Designing a minibinder against a VapC45 PIN-like domain-containing protein

A tryptophan stood out on the surface of the target, a VapC45 PIN-like domain-containing protein. Its broad ring lay in a mostly helical site, where hydrophobic side chains were accompanied by a histidine, a tyrosine and several lysines. A helical minibinder of 66 residues was mutated against this site. All structures and changes in binding described here were computed, not measured.

Target sequence: MIIYFDENMPPHLAKGFRTIQNVENLKRKGKVFEIELLKDKFGYGVKDIEWIAQLKNNNSFIITRDIHLDKRKDEIAAYHEAGIGLFFIRGASKKANLSVWDMLLILSKQWEEIIKIVSTRKTPFSFQVTYSGKPKQMR

Starting binder sequence: SRRRLERFVRRFAEENPGADLEELLIRLIRNPEFRRLAAAMEDGDEVAEIVMEAYAENRRRLARRQ

Co-folded model of the target and the binder:
């Protein structure tokens, strides 16, 4: 199973969680979860249509920020059409600037639940991930 | 300065072996030495990466315990 961090997420954060999950994968009694940066997998300049098609019906998951959703409606619809599971990282308010540290705290608190959702829920889906409470399903 | 932060955080994680990542982060933020070393770093992304690497290294070490 592959979980991608998109370009809206800090790359050092993605690399850090990859390292942590690689250690956790050694303890597993089941599935292995790979963590990748979307840009590293598909490169720069590849249009969304092209790489989304490569992920279609492949049980792929994307972690992104809850920003610019008005401008991303067509993008999000294409992800869902392709059978992709989405996680939107959000702060306490829509206008709060999330630091890398804020996002690290949110993900560190919610990581086990994200992995549980990835391994148990049928795609497509969308979840909003905040510091308080468990991830909330949006679709 | 990266080396100094790395050594501090690695030692801190070893001294807090029962802490999960969230607990470790909270304890680090409250530590004056961590705040001083982290403030000297130009890129906060690197600080986050250093903490996560130290945590993973400590978890790997603990998994090798008897």
């Amino acid at each position: 199973m592959i979980i991608y961090f998109d370009e809206n997420m800090p790359p050092h954060l993605a690399k850090g969680f990859r390292t942590i999950q690689n250690v956790e994968n050694l303890k597993r009694k089941g599935k292995v979860f790979e963590i990748e940066l979307l840009k590293d997998k598909f490169g720069y300049g590849v249009k969304d249509i092209e790489w989304i098609a490569q992920l279609k019906n492949n049980n792929s998951f994307i972690i992104t920020r809850d920003i610019h959703l008005d401008k991303r409606k067509d993008e999000i619809a294409a992800y869902h059409e392709a059978g992709i599971g989405l996680f939107f990282i959000r702060g306490a308010s829509k206008k709060a600037n999330l630091s890398v540290w804020d996002m690290l705290l949110i993900l560190s608190k919610q990581w086990e639940e994200i992995i549980k959702i990835v391994s148990t829920r049928k795609t497509p889906f969308s979840f909003q991930v905040t510091y308080s409470g468990k991830p909330k399903q949006m679709r | 300065s990266r080396r100094r932060l790395e050594r501090f955080v690695r030692r801190f994680a070893e001294e807090n072996p029962g802490a999960d990542l969230e607990e470790l982060l909270i304890r680090l933020i409250r530590n004056p030495e961590f705040r001083r070393l982290a403030a000297a770093m130009e890129d906060g992304d690197e600080v986050a990466e250093i903490v996560m690497e130290a945590y993973a290294e400590n978890r790997r070490r603990l998994a090798r315990r008897q």

In the starting model, binder helix 2 lay mainly against the target helix running from W101 to K109. Binder helix 3 added a contact with W101, and helix 4 followed the target from H12 to K27.

1. The first design carried D45Q, replacing an aspartate in binder helix 4 that rested against target H12. The modelled interaction became much weaker. The binder could not be placed reliably on the target, so there were no new contacts to explain the loss, and the starting design was retained.

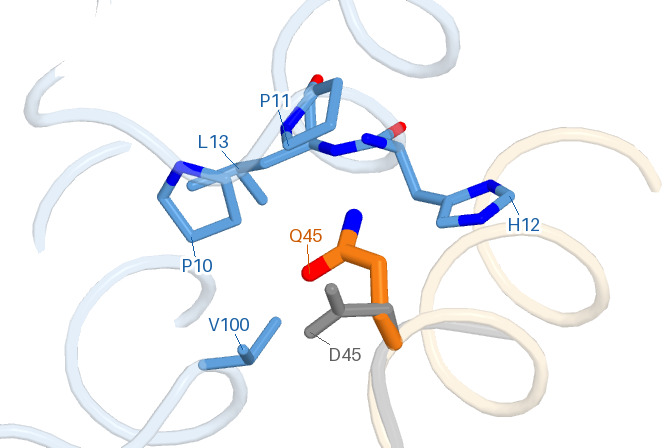
D45Q near target H12, L13 and V100, with the old side chain in gray, the new one in orange and target residues in blue. The close-ups each come from a single predicted structure, whose polar contacts are dashed; the text follows the consensus of the predictions, so the two can differ.

2. L25G removed a helix 2 side chain that touched target W101, L104 and L105. The result was a far weaker modelled interaction, with no dependable binding position. Glycine probably left nothing to meet the tryptophan, and its flexibility may have loosened the helix.

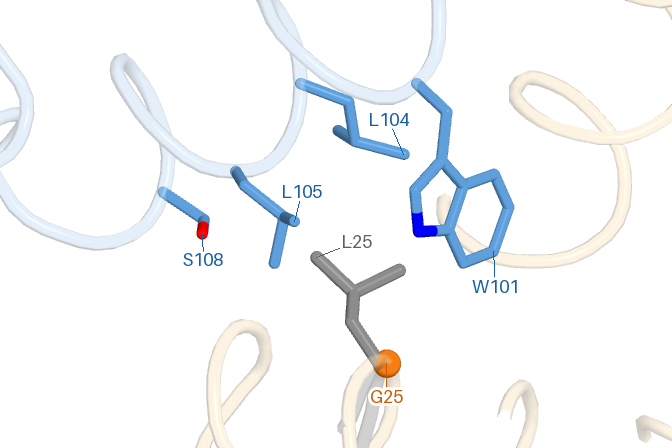
L25G beside target W101, L104 and L105.

3. E22M replaced a helix 2 glutamate that lay against target S108, K109 and Y131 and formed a hydrogen bond with the tyrosine. The modelled interaction weakened sharply, and the geometry of the complex became uncertain. Methionine has a similar reach but is a poor hydrogen-bond partner, which suggested that the polar link to Y131 mattered.

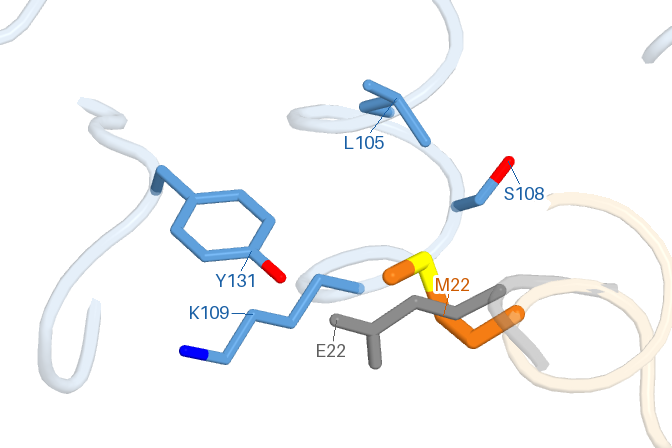
E22M with target S108, K109 and Y131.

4. L25A shortened the leucine facing target W101, L104 and L105 to a methyl group. The modelled interaction grew much stronger, and this became the best design so far. A25 touched only W101, while binder L21 gained a contact with target L104 and binder E46 gained one with target H12. The smaller side chain may have let the binder settle more closely. Unlike glycine, alanine also favors a helix and offers some nonpolar surface.

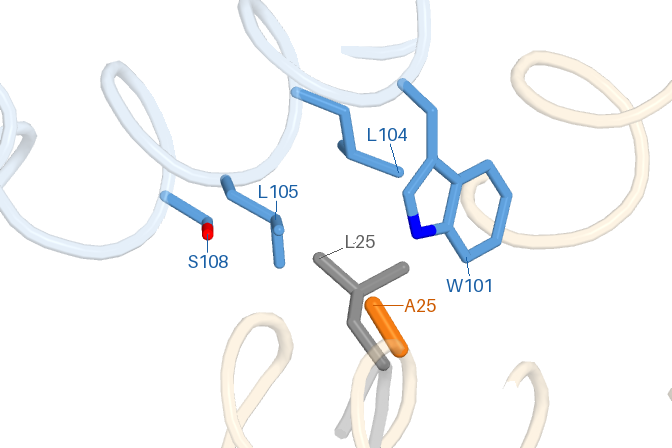
L25A beside target W101, L104 and L105.

5. With A25 in place, A63L enlarged a residue late in helix 4 that had no consistent contact with the target. This strengthened the modelled interaction, and the mutation was carried forward. L63 reached target V23 and K27, probably extending the hydrophobic interface over the valine and the hydrocarbon part of the lysine.

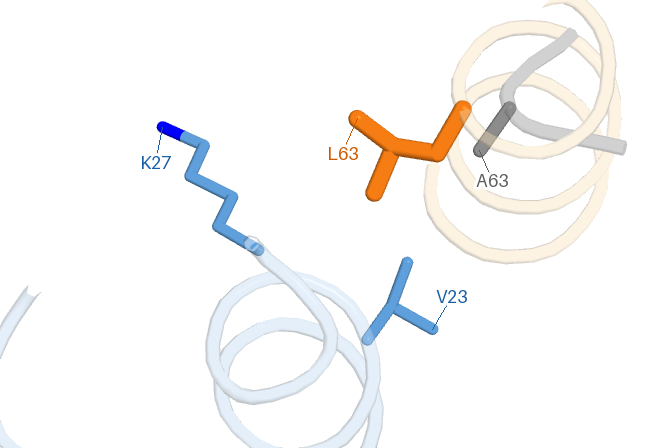
A63L with target V23 and K27.

6. F34L+E49I changed a helix 3 phenylalanine that touched target W101 and a helix 4 glutamate hydrogen-bonded to target H12. Compared with the best design so far, the modelled interaction was far weaker. Both new residues kept their neighbors, but the hydrogen bond disappeared. Binder A25 and V51 also lost W101 and binder D45 lost H12, although binder I29 gained target L105. Looser packing around the tryptophan was a plausible cause, but the effects of the two mutations could not be separated.

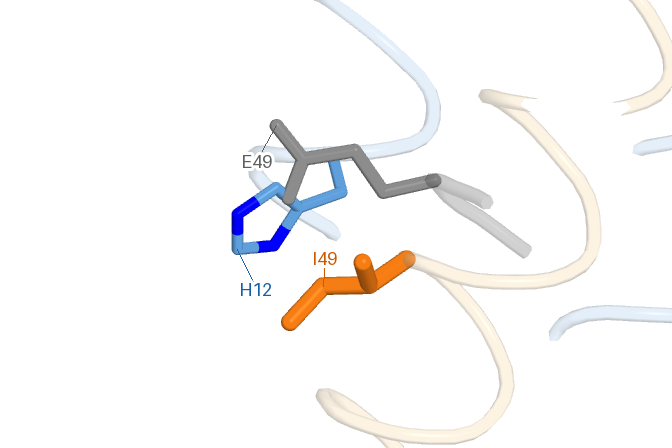
E49I next to target H12.

7. In E22L+L63V, leucine replaced the glutamate that touched target K109 and bonded to Y131, and valine replaced the leucine on target V23 and K27. A large weakening of the modelled interaction followed. L22 met target L105 and K109 but not Y131, and V63 reached only K27. The missing hydrogen bond, the shorter reach or both could have been responsible.

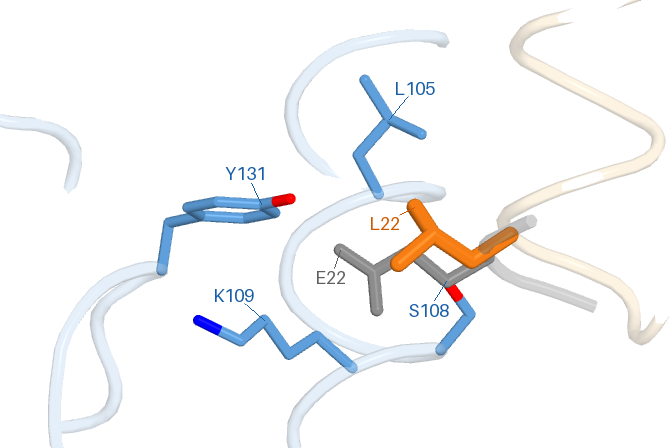
E22L among target L105, K109 and Y131.

8. D45T altered the helix 4 aspartate, which by now contacted both H12 and V100 of the target. The modelled interaction got much weaker. T45 only grazed target K27, binder E22 lost target Y131, and target H12 lost its contact with binder E46 and its hydrogen bond to E49. Threonine branches close to the backbone and suits helices poorly, so it may have disturbed the seating of helix 4.

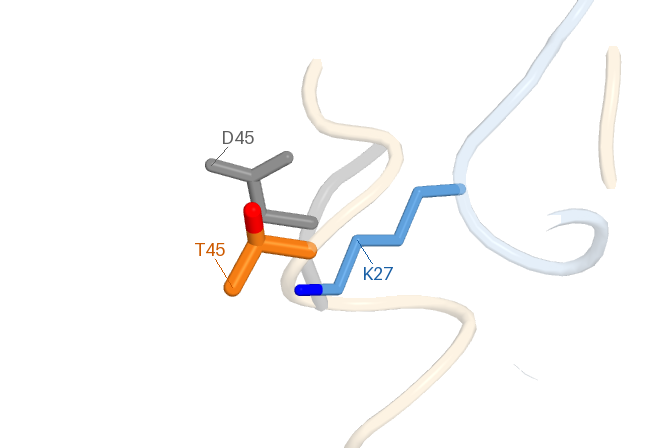
D45T and target K27, with the earlier binder superimposed on the new model.

9. L21T put a small polar residue in place of the helix 2 leucine nestled among target F17, L104 and S108. This greatly weakened the modelled interaction. The binder adopted a different placement, in which T21 just brushed target V23. The leucine had probably served as a hydrophobic anchor between two target helices.

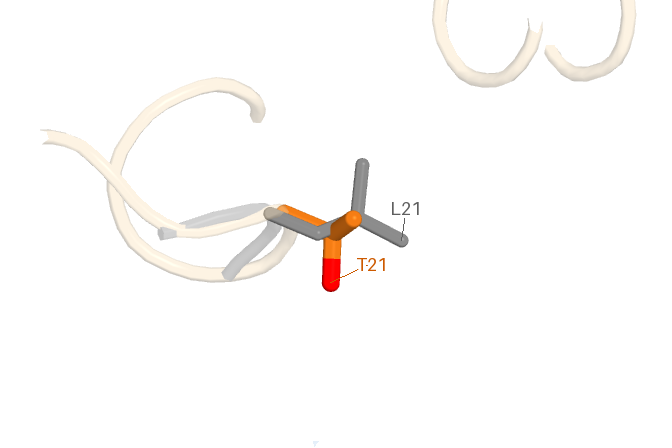
L21T, with the earlier binder superimposed on the new model.

10. M52W+R60V changed two helix 4 residues: the methionine surrounded by target L13, G16, F17, I20 and L104, and the arginine against target V23. The modelled interaction came out far weaker. W52 kept those neighbors and added hydrogen bonds to the backbone of target H12 and L13, while V60 touched target T19, I20 and V23. However, the binder shifted, and despite some other new contacts, its L21 lost target F17 and its E22 no longer lay against target K109 and Y131. The bulky ring may have displaced helix 2 from its partners, though neither mutation was tested alone.

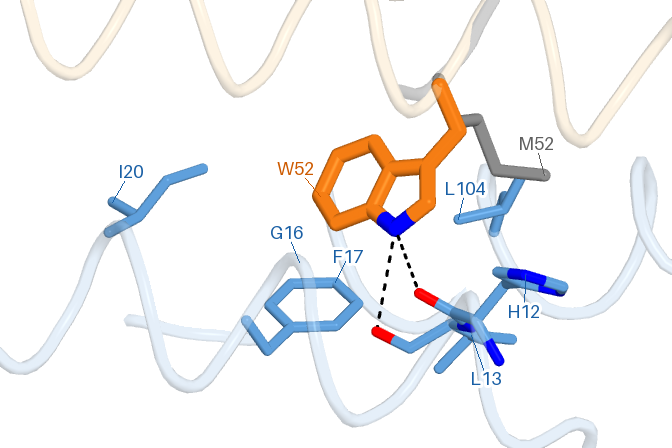
M52W among target L13, G16, F17, I20 and L104.

11. E22H+A54G exchanged the glutamate beside target K109 and Y131 for histidine, and a helix 4 alanine without a lasting target contact for glycine. The modelled interaction got stronger, and both mutations joined L25A and A63L in the best design so far. H22 preserved the hydrogen bond to Y131 and the contact with K109 while adding target L105 and S108. Binder I26 also reached L105, whereas G54 stayed out of the interface. A ring able both to pack and to hydrogen-bond offered a likely explanation, but a contribution from G54 could not be excluded.

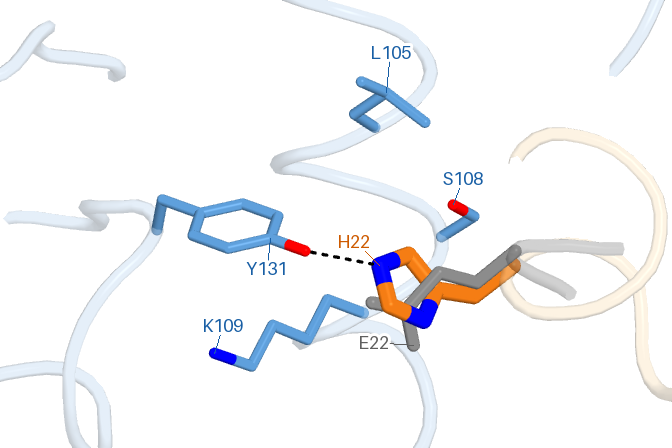
E22H among target L105, S108, K109 and Y131.

12. L21W enlarged the leucine that contacted target F17, L104 and S108. The modelled interaction weakened greatly. W21 touched target F17, I20, S108 and W111 but not L104. Binder D45 gained hydrogen bonds to the target backbone, yet binder A25 lost target W101 and binder L63 lost target K27. The ring was perhaps too large to fit without disturbing contacts elsewhere.

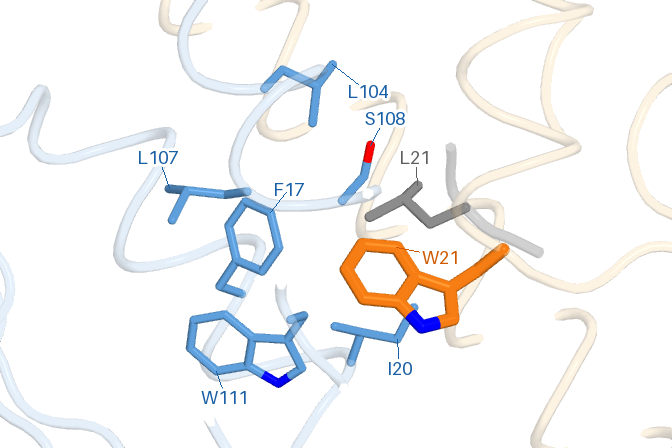
L21W with target F17, I20, L104, S108 and W111.

13. D45Q was tried again, now on the best design so far, where the aspartate touched target H12 and V100. This time the modelled interaction was essentially unchanged, and the aspartate was kept. Q45 retained both contacts, added target P10 and formed a hydrogen bond to the backbone of H12. The mutations accumulated since the first design may have made the interface more tolerant of glutamine.

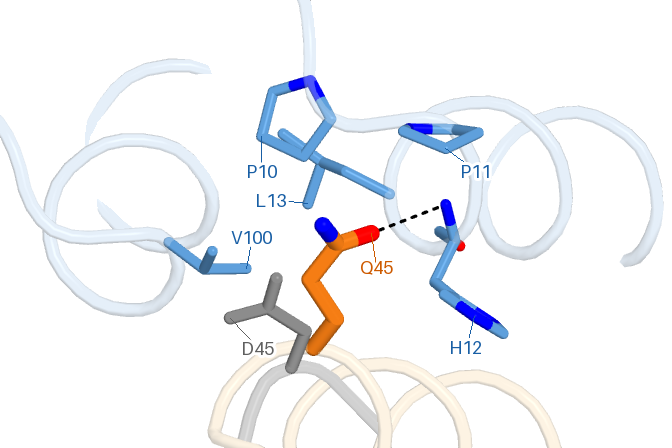
D45Q near target P10, H12 and V100.

14. H22I+R60F placed hydrophobic residues at the histidine bonded to target Y131 and at the arginine resting on target V23. The pair made the modelled interaction weaker. I22 kept target L105, S108 and K109 but lost Y131, and F60 touched target V23 and L26. Binder A48 gained target W101, while binder L21, A25 and I26 lost target F17, W101 and L105, respectively. The result fitted a need for a hydrogen-bonding residue at position 22, although R60F may have shared the cost.

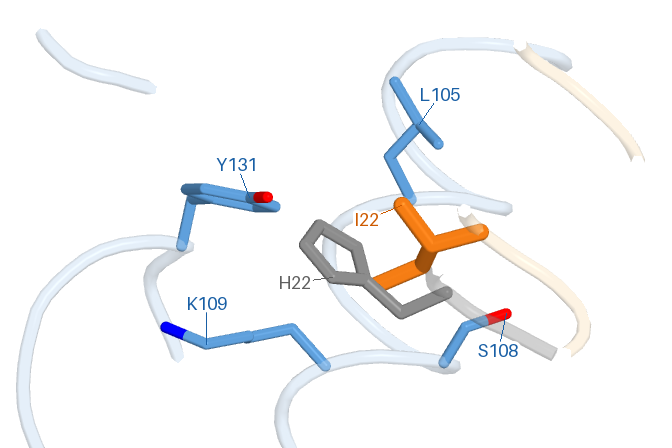
H22I among target L105, S108, K109 and Y131.

15. E49L replaced the helix 4 glutamate hydrogen-bonded to target H12. The strength of the modelled interaction stayed about the same, and the mutation was not adopted. L49 lay against target H12 and K15 without a hydrogen bond. Either that bond contributed little, or the new packing made up for it.

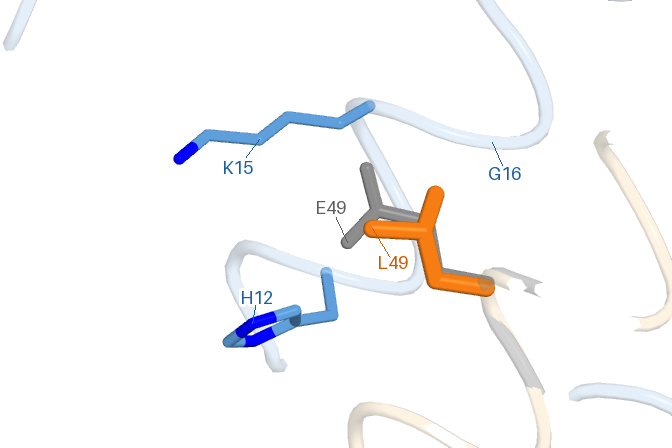
E49L with target H12, K15 and G16.

16. G44A added a methyl group at a helix 4 position that had no regular target partner. There was no appreciable change in the modelled interaction, so the glycine remained. A44 made only glancing contact with target V100. Binder D45 gained target P10 and hydrogen bonds to the backbone of target H12 and L13, and the contacts did not explain why these brought no predicted benefit.

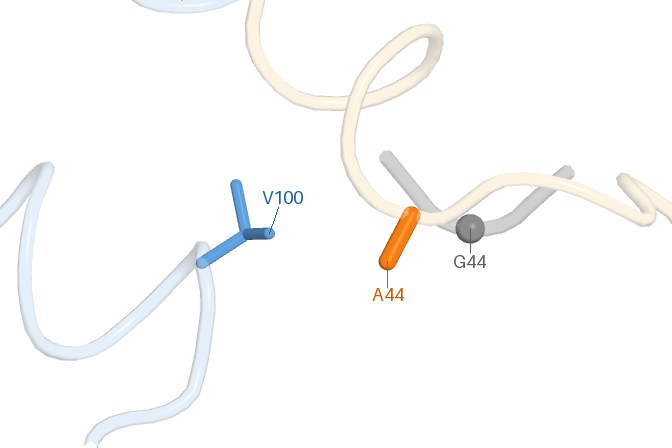
G44A near target V100.

The best design overall was design 11, which carried E22H+L25A+A54G+A63L. Its modelled interaction was much stronger than that of the starting binder, and its interface was predicted with confidence.

Final binder sequence: SRRRLERFVRRFAEENPGADLHELAIRLIRNPEFRRLAAAMEDGDEVAEIVMEGYAENRRRLLRRQ

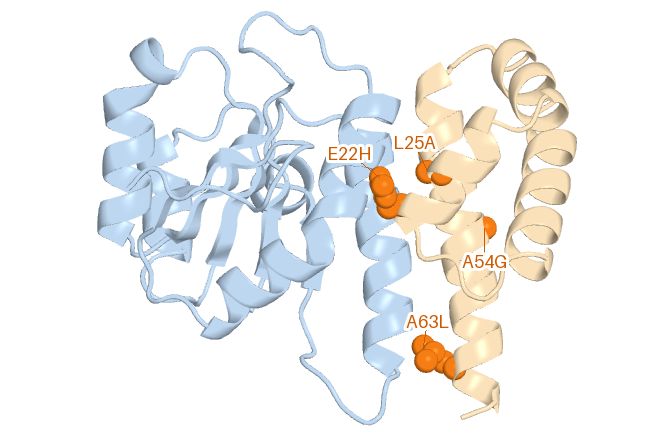
The final complex, with the target in pale blue, the binder in pale orange and side chains that differ from the start as orange spheres.

Against this target, the predictions favored a hydrophobic center built from side chains of well-matched size. Binder L21 and M52 shared target F17 and L104, while binder A25, I29, F34 and V51 surrounded target W101. Leucine suited position 21 far better than threonine or tryptophan, and alanine suited position 25 far better than leucine or glycine. Along helix 4, Y55, A56 and R60 covered target T19, I20 and V23, R59 formed a salt bridge with target E24, and a leucine at position 63 usefully extended that surface.

Among the polar contacts, the predictions favored a side chain at binder position 22 that could hydrogen-bond to target Y131, such as histidine or glutamate. Near target H12, the improved binder accepted glutamate or leucine at position 49 and aspartate or glutamine at position 45. The models argued against nonpolar residues at 22 and threonine at 45 and, less certainly because the mutations were paired, against enlarging M52 or shrinking F34. Extra local contacts brought no predicted gain when they came with the loss of established packing around target F17 or W101.